A lone glutamate marks this site on lipid-A-disaccharide synthase from Gammaproteobacteria. It sits in a loop between a strand and a helix rich in leucine and glycine, so charge and hydrophobic surface lie side by side.

Target: MTEQRPLTIALVAGETSGDILGAGLIRALKERVPNARFVGVAGPRMQAEGCEAWYEMEETGSDGHC

Starting antibody Fv: VH: QVQLRESGPGLVKPSQTLSLTCTVSGDSVNNGLTIWNWIRQRPGRGLEWIGYIASEGITSYNPSLRSRIAISLETAKNQLSLRLSSVSAADTAIYYCAREGAMIERGSISGAMDFWGQGTLVTVSS VL: DIQMTQSPSSLSASVGDRVTITCRASHNIGSALNWYQQKPGKAPKLLIYAASYLQSGVPSRFSGSGSRTDFTLTISSLQPEDFAAYYCQQDFSSSYTFGQGTRLEIK

This is the structural model for those sequences.
Amino acid sequence: MTEQRPLTIALVAGETSGDILGAGLIRALKERVPNARFVGVAGPRMQAEGCEAWYEMEETGSDGHC
Amino acid sequence: QVQLRESGPGLVKPSQTLSLTCTVSGDSVNNGLTIWNWIRQRPGRGLEWIGYIASEGITSYNPSLRSRIAISLETAKNQLSLRLSSVSAADTAIYYCAREGAMIERGSISGAMDFWGQGTLVTVSS
Amino acid sequence: DIQMTQSPSSLSASVGDRVTITCRASHNIGSALNWYQQKPGKAPKLLIYAASYLQSGVPSRFSGSGSRTDFTLTISSLQPEDFAAYYCQQDFSSSYTFGQGTRLEIK
């Protein structure tokens, strides 16, 4: 693997505590992998850390997650 | 090894403020990766969640107690605290602090209280 | 405010029995459901998180299932040390709630 690409990390938080804990995880991972992209199902706290939401957590509630 | 220990007065008079401290070892209360909970158990009753504080300072309180609760972190002492104002006999209980860690399965993030203190009895009596 | 209702409130069973305890949420909580064991005079201990995942160090006779509103804790072959109270707890909302508890007695 000689090609350099940003690591893309997919995360899912289906509820408020997962969003709080997920935001913390993103902050810690950014210190180790500064160019990582974060995508997935994320609430406002994970989005504030740069997670690109596929859709808003409050609209999906718990029904759209596993 | 993560350990939690509750401490505070065992006896509090009605109408006063109950103040408890949870001392944490083996982890930092401000590590940015945990939620710290207070739970109580009244005599002969089940578990009742009081509230939490996240490592970054976000709080949430049980709605039935919210006007009387204050939860805070004291990072210099690696502690969290609970203040419950205007107590009555109904507040007599064993009080627990608990660490809520991140649980990650197949990219899904959730929480669970994976470490608990041993609990401390608080009696509200004149 | 999400109510968690456990059933039964108490039961007695023999060593080796299969025991089932249920927890019903008043709202759809997805899989945001944890199970705790509390032995007399002790702090609660985490058994199951996210409805179905076994916590490290918990015997494999314990299992959890369910989603949305209906959840089950199963002990496949009851042991004498399983005498305890069992609590479900939702963390779907920012306002956590516990079920009222199920007291399991060994005959």

The structures and binding outcomes here are all predictions, with no experimental measurements behind them. HC and LC denote the antibody's heavy and light chains, numbered sequentially along each. Every step is compared with the incumbent, the best design so far.

## Step 1: HC I35V

HC I35, in CDR-H1, packs against target S17, I20 and L21. Replacing it with valine is predicted to be harmful, and the complex no longer has a reliable pose. Valine is just one carbon smaller, which suggests that this spot needs isoleucine's full reach.

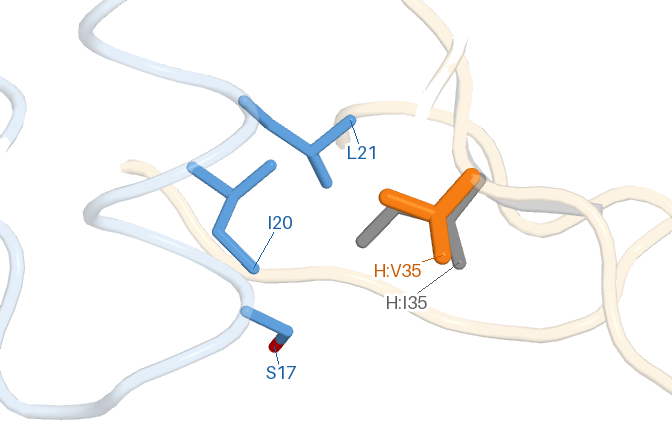
HC I35V beside target S17, I20 and L21, with the old side chain gray, the new one orange and target residues blue. Throughout, dashed lines are the polar contacts of just the one model drawn; the discussion ignores those that don't recur across predictions.

## Step 2: HC I58Y

HC I58, in CDR-H2, rests against target R45. With tyrosine there, predicted binding is about the same. The ring touches target I20 as well as R45, and LC D91 gains a backbone hydrogen bond to target S17. Added contacts need not mean added benefit, and I58 stays.

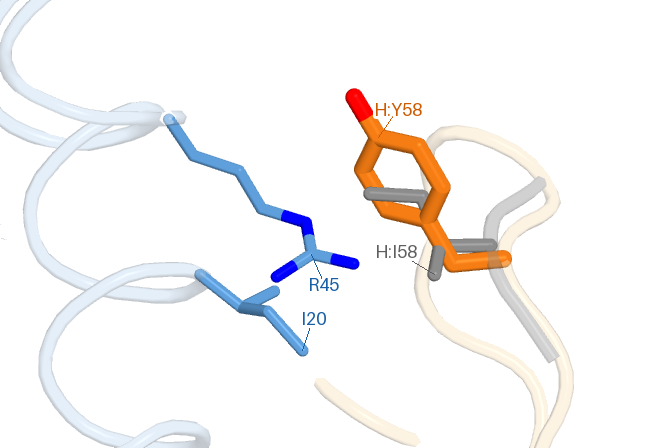
HC I58Y with target I20 and R45.

## Step 3: HC G101A

HC G101, in CDR-H3, only grazes target L21. Alanine is predicted to be harmless, though no improvement. It also just grazes L21, so the added methyl apparently finds little to grip.

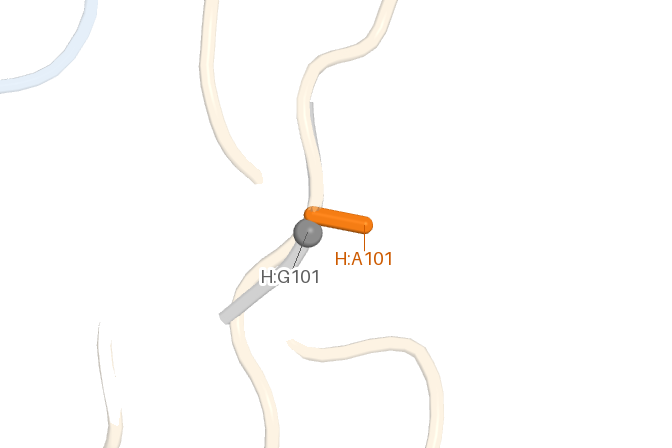
HC G101A, with no target residue close enough to draw.

## Step 4: HC A102V

The neighboring HC A102 packs against target L21. The predicted effect of valine is neutral. It keeps that contact, while HC L33 and I104 settle against target L25. There seems to be room for a larger hydrophobic side chain but little reward, and alanine stays.

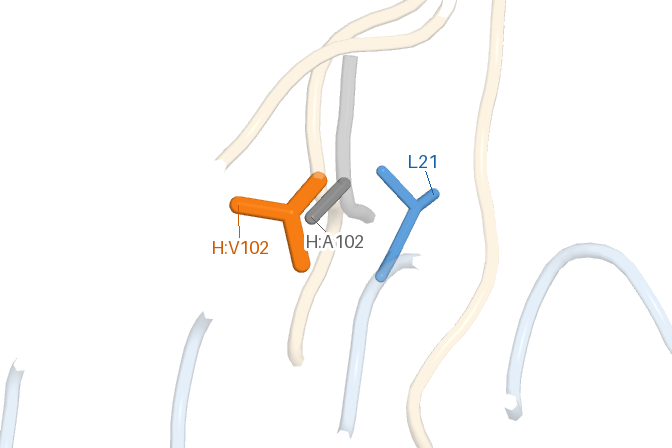
HC A102V with target L21.

## Step 5: HC unchanged, LC F92D

LC F92, in CDR-L3, lies against the loop glutamate, target E15. Aspartate leaves predicted binding essentially unchanged. It only brushes target G14, E15 and T16, while HC I58 picks up target I20. The aromatic ring looks dispensable.

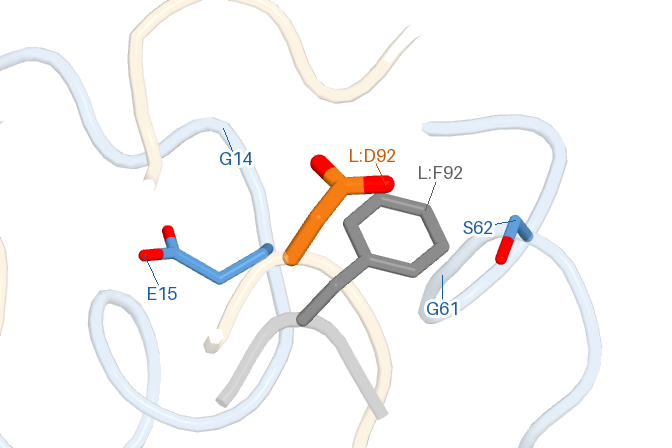
LC F92D with target G14, E15, G61 and S62.

## Step 6: LC F92E

Glutamate now replaces the same LC F92 beside target E15. This too is level with the incumbent by the score. It skims target G14, E15 and T16, and perhaps both acids are tolerated because solvent screens their charge from E15. Neither is kept.

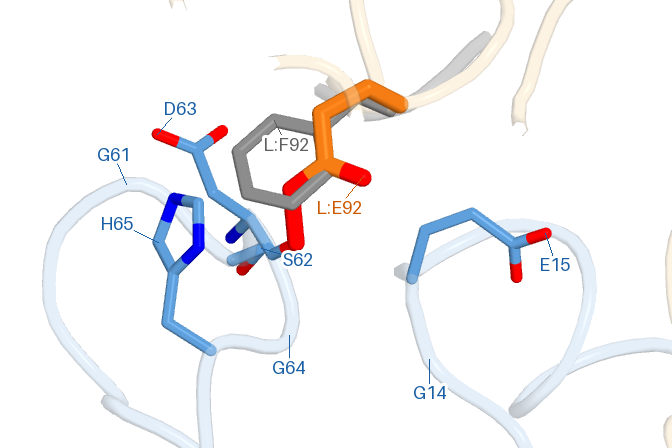
LC F92E with target G14, E15 and the stretch from G61 to H65.

## Step 7: HC E56R, HC S108K and LC F92L

HC E56 forms a salt bridge with target R27, HC S108 lightly touches target V12, and LC F92 packs on target E15. With all three replaced, predicted binding is far weaker, and no dependable pose emerges. Arginine at HC 56 could turn attraction to R27 into repulsion, but the other replacements may share the blame.

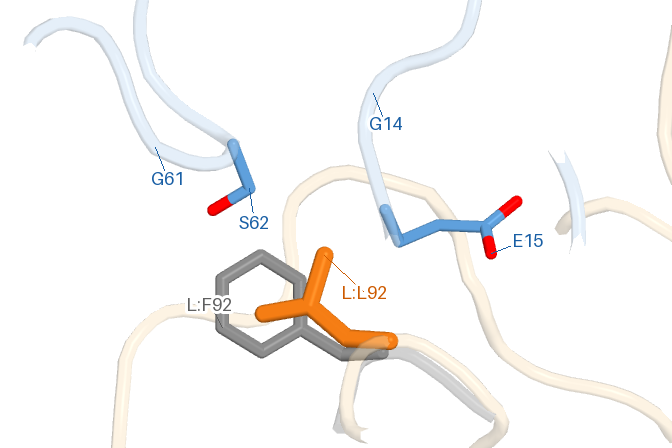
LC F92L, with the variant laid onto the earlier design's pose, near target G14, E15, G61 and S62.

## Step 8: HC L33A

HC L33, in CDR-H1, covers target G24. Trimming it to alanine is expected neither to help nor to hurt. The small side chain makes glancing contact with target L21, G24 and L25, and HC I58 gains target I20. Bulk seems less important here than at HC 35. The starting design is still the incumbent.

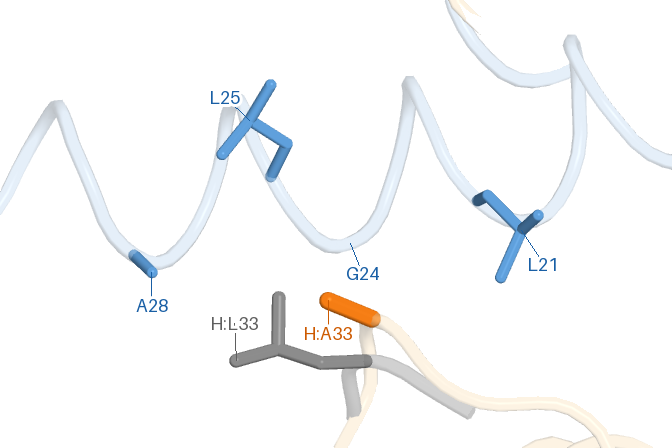
HC L33A with target L21, G24, L25 and A28.

## Step 9: LC N28W

LC N28, in CDR-L1, has no consistent contact with the target. Tryptophan is superior by the score and is carried forward. It has no consistent contact either, although HC L33 shifts from target G24 to L25 and HC I104 also meets L25. Similar L25 packing brings no gain in step 4, so the contacts do not explain this result.

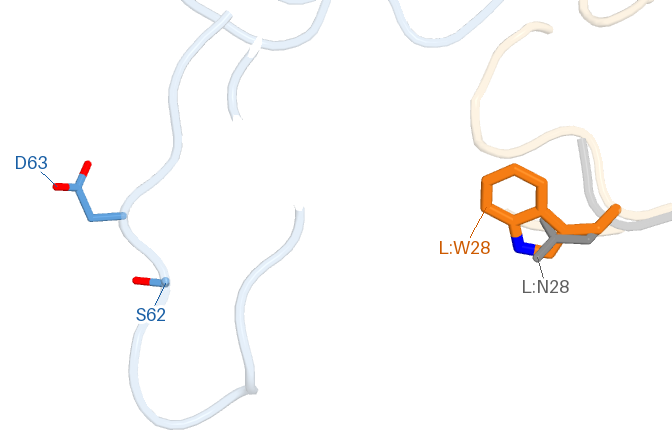
LC N28W with target S62 and D63.

## Step 10: HC S110Y

HC S110, in CDR-H3, sits lightly against target E15, G18 and L21. The predicted effect of tyrosine is negative, so serine stays. The ring only brushes E15 and L21, and HC L33 slips from target L25 back to G24. A bulky group may fit poorly this close to the start of the helix.

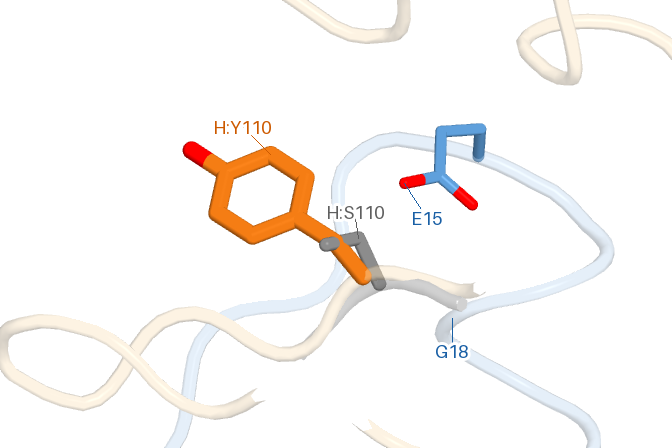
HC S110Y with target E15 and G18.

## Step 11: HC G57D, LC D91H and LC F92S

HC G57 has no lasting target contact, LC D91 holds its negative charge near target E15, and LC F92 packs against that same glutamate. Together, the replacements are predicted to be helpful, and all three enter the incumbent.

LC H91 hydrogen bonds to target E15 and S17, LC S92 just touches E15, and HC D57 makes no steady contact. Elsewhere, HC G32 gains a backbone hydrogen bond to target R27, HC L33 moves from target L25 to G24, and HC I109 loses its packing on target L21 and G22. Trading charge repulsion for hydrogen bonds at LC 91 is a plausible explanation, but no variant tests that replacement alone.

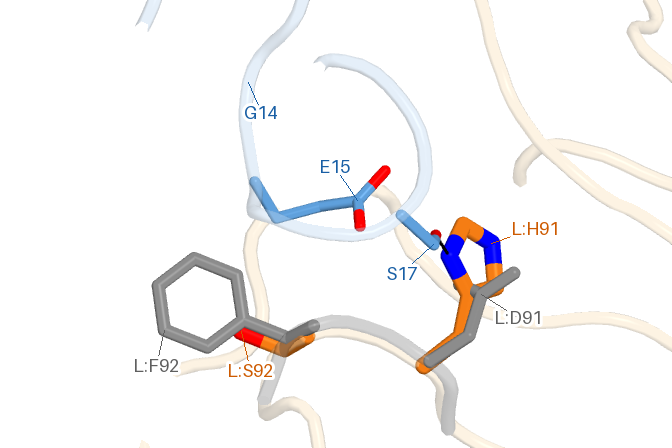
LC D91H and F92S with target G14, E15 and S17.

## Step 12: HC G32V

HC G32, in CDR-H1, reaches target R27 through its new backbone hydrogen bond. With valine, predicted binding is stronger, and this becomes the incumbent. V32 trades that bond for packing on target G24, HC L33 moves onto target L25, and HC I109 regains target L21 and G22. Having no side chain, G24 leaves an open patch on the helix that valine probably covers well.

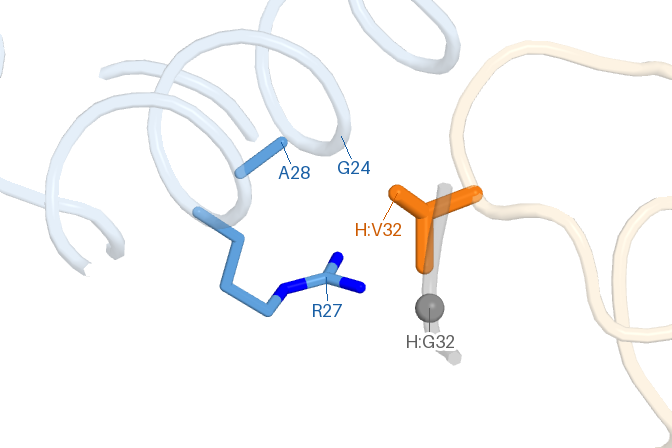
HC G32V with target G24, R27 and A28.

## Step 13: LC W28N

LC W28, still without a steady target contact, reverts to asparagine. The reversal is predicted to be harmless, and asparagine makes no steady contact either. Tryptophan remains in the incumbent, but its earlier benefit does not show in this background.

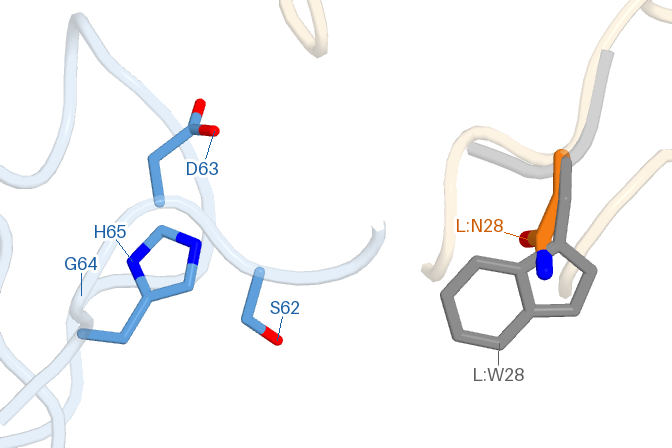
LC W28N with target S62, D63, G64 and H65.

## Step 14: HC T34V

HC T34, in CDR-H1, makes only slight contact with target L21. Valine has no clear predicted effect and touches L21 just as lightly. The two side chains are similar in shape, and the hydroxyl seems to matter little. Threonine stays.

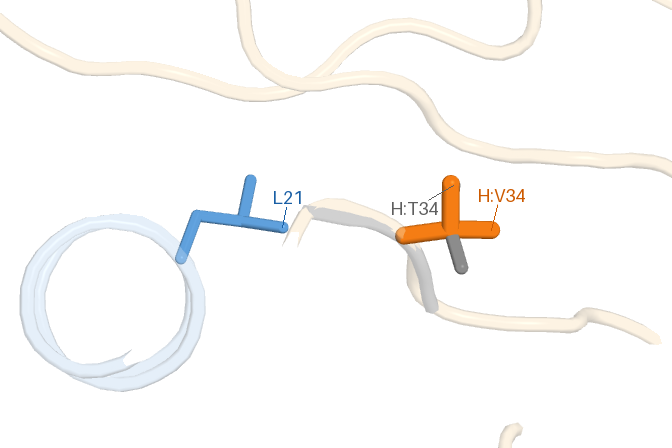
HC T34V with target L21.

## Step 15: HC T34V, HC I35T and LC S92H

HC T34 grazes target L21, HC I35 packs on target S17, I20 and L21, and LC S92 grazes target E15. This combination is expected to hurt badly and is dropped.

HC V34 still grazes L21, HC T35 has only faint contact with I20 and L21, and LC H92 brushes target G14, E15 and T16. HC I58 loses target I20, while HC E56 regains its salt bridge with target R27. Since T34V alone is neutral and LC 92 accepts varied side chains, the smaller, polar T35 is the main suspect. That agrees with step 1, though I35T is not isolated.

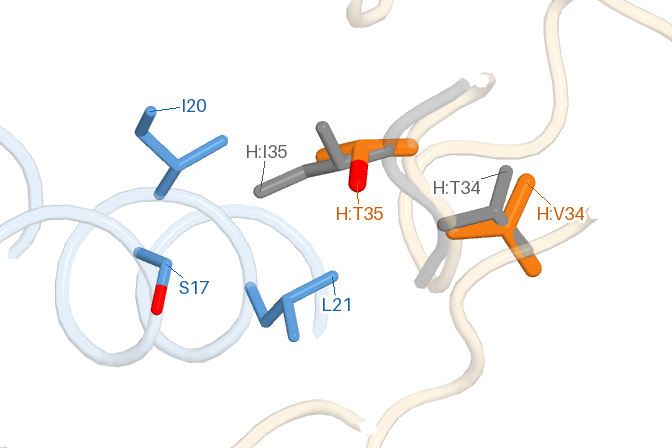
HC I35T and T34V with target S17, I20 and L21.

## What this target wants

The best design is the incumbent from step 12, carrying HC G32V and G57D with LC N28W, D91H and F92S. It is far superior to the start by the score, and its interface is modelled with confidence.

Final design: VH: QVQLRESGPGLVKPSQTLSLTCTVSGDSVNNVLTIWNWIRQRPGRGLEWIGYIASEDITSYNPSLRSRIAISLETAKNQLSLRLSSVSAADTAIYYCAREGAMIERGSISGAMDFWGQGTLVTVSS VL: DIQMTQSPSSLSASVGDRVTITCRASHWIGSALNWYQQKPGKAPKLLIYAASYLQSGVPSRFSGSGSRTDFTLTISSLQPEDFAAYYCQQHSSSSYTFGQGTRLEIK

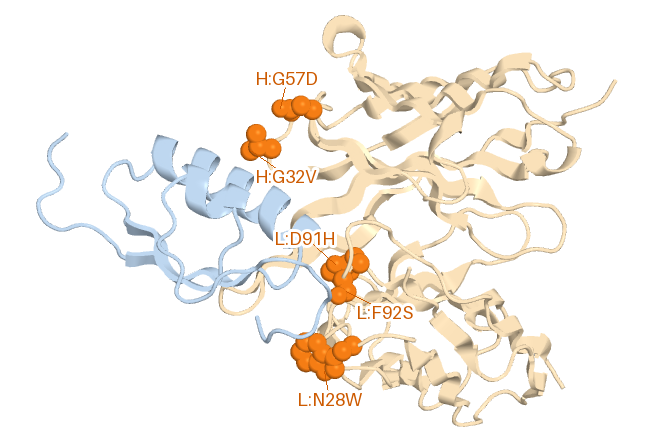
The whole final complex, with the target pale blue, the binder pale orange and side chains that differ from the start as orange spheres.

The predictions favor hydrophobic cover along the target helix: isoleucine at HC 35 against S17, I20 and L21, and valine at HC 32 over G24. In the final model, HC Y52 and I58 add packing on target I20, A102 on L21, and L33 and I104 on L25. HC I109 spans target L11, L21, G22 and L25, and its backbone, like that of HC G107, hydrogen bonds to target V12.

At the loop, the favored design offers hydrogen bonds from LC H91 to target E15 and S17, with LC S94 and Y96 against target T16 and S17. LC 92 needs no aromatic ring, and the value of LC W28 and HC D57 remains uncertain.

The predictions argue against shrinking HC I35 or placing a large ring at HC 110. More tentatively, since the evidence comes from combined replacements, they disfavor an acid at LC 91 facing target E15 and a positive charge at HC 56 facing target R27.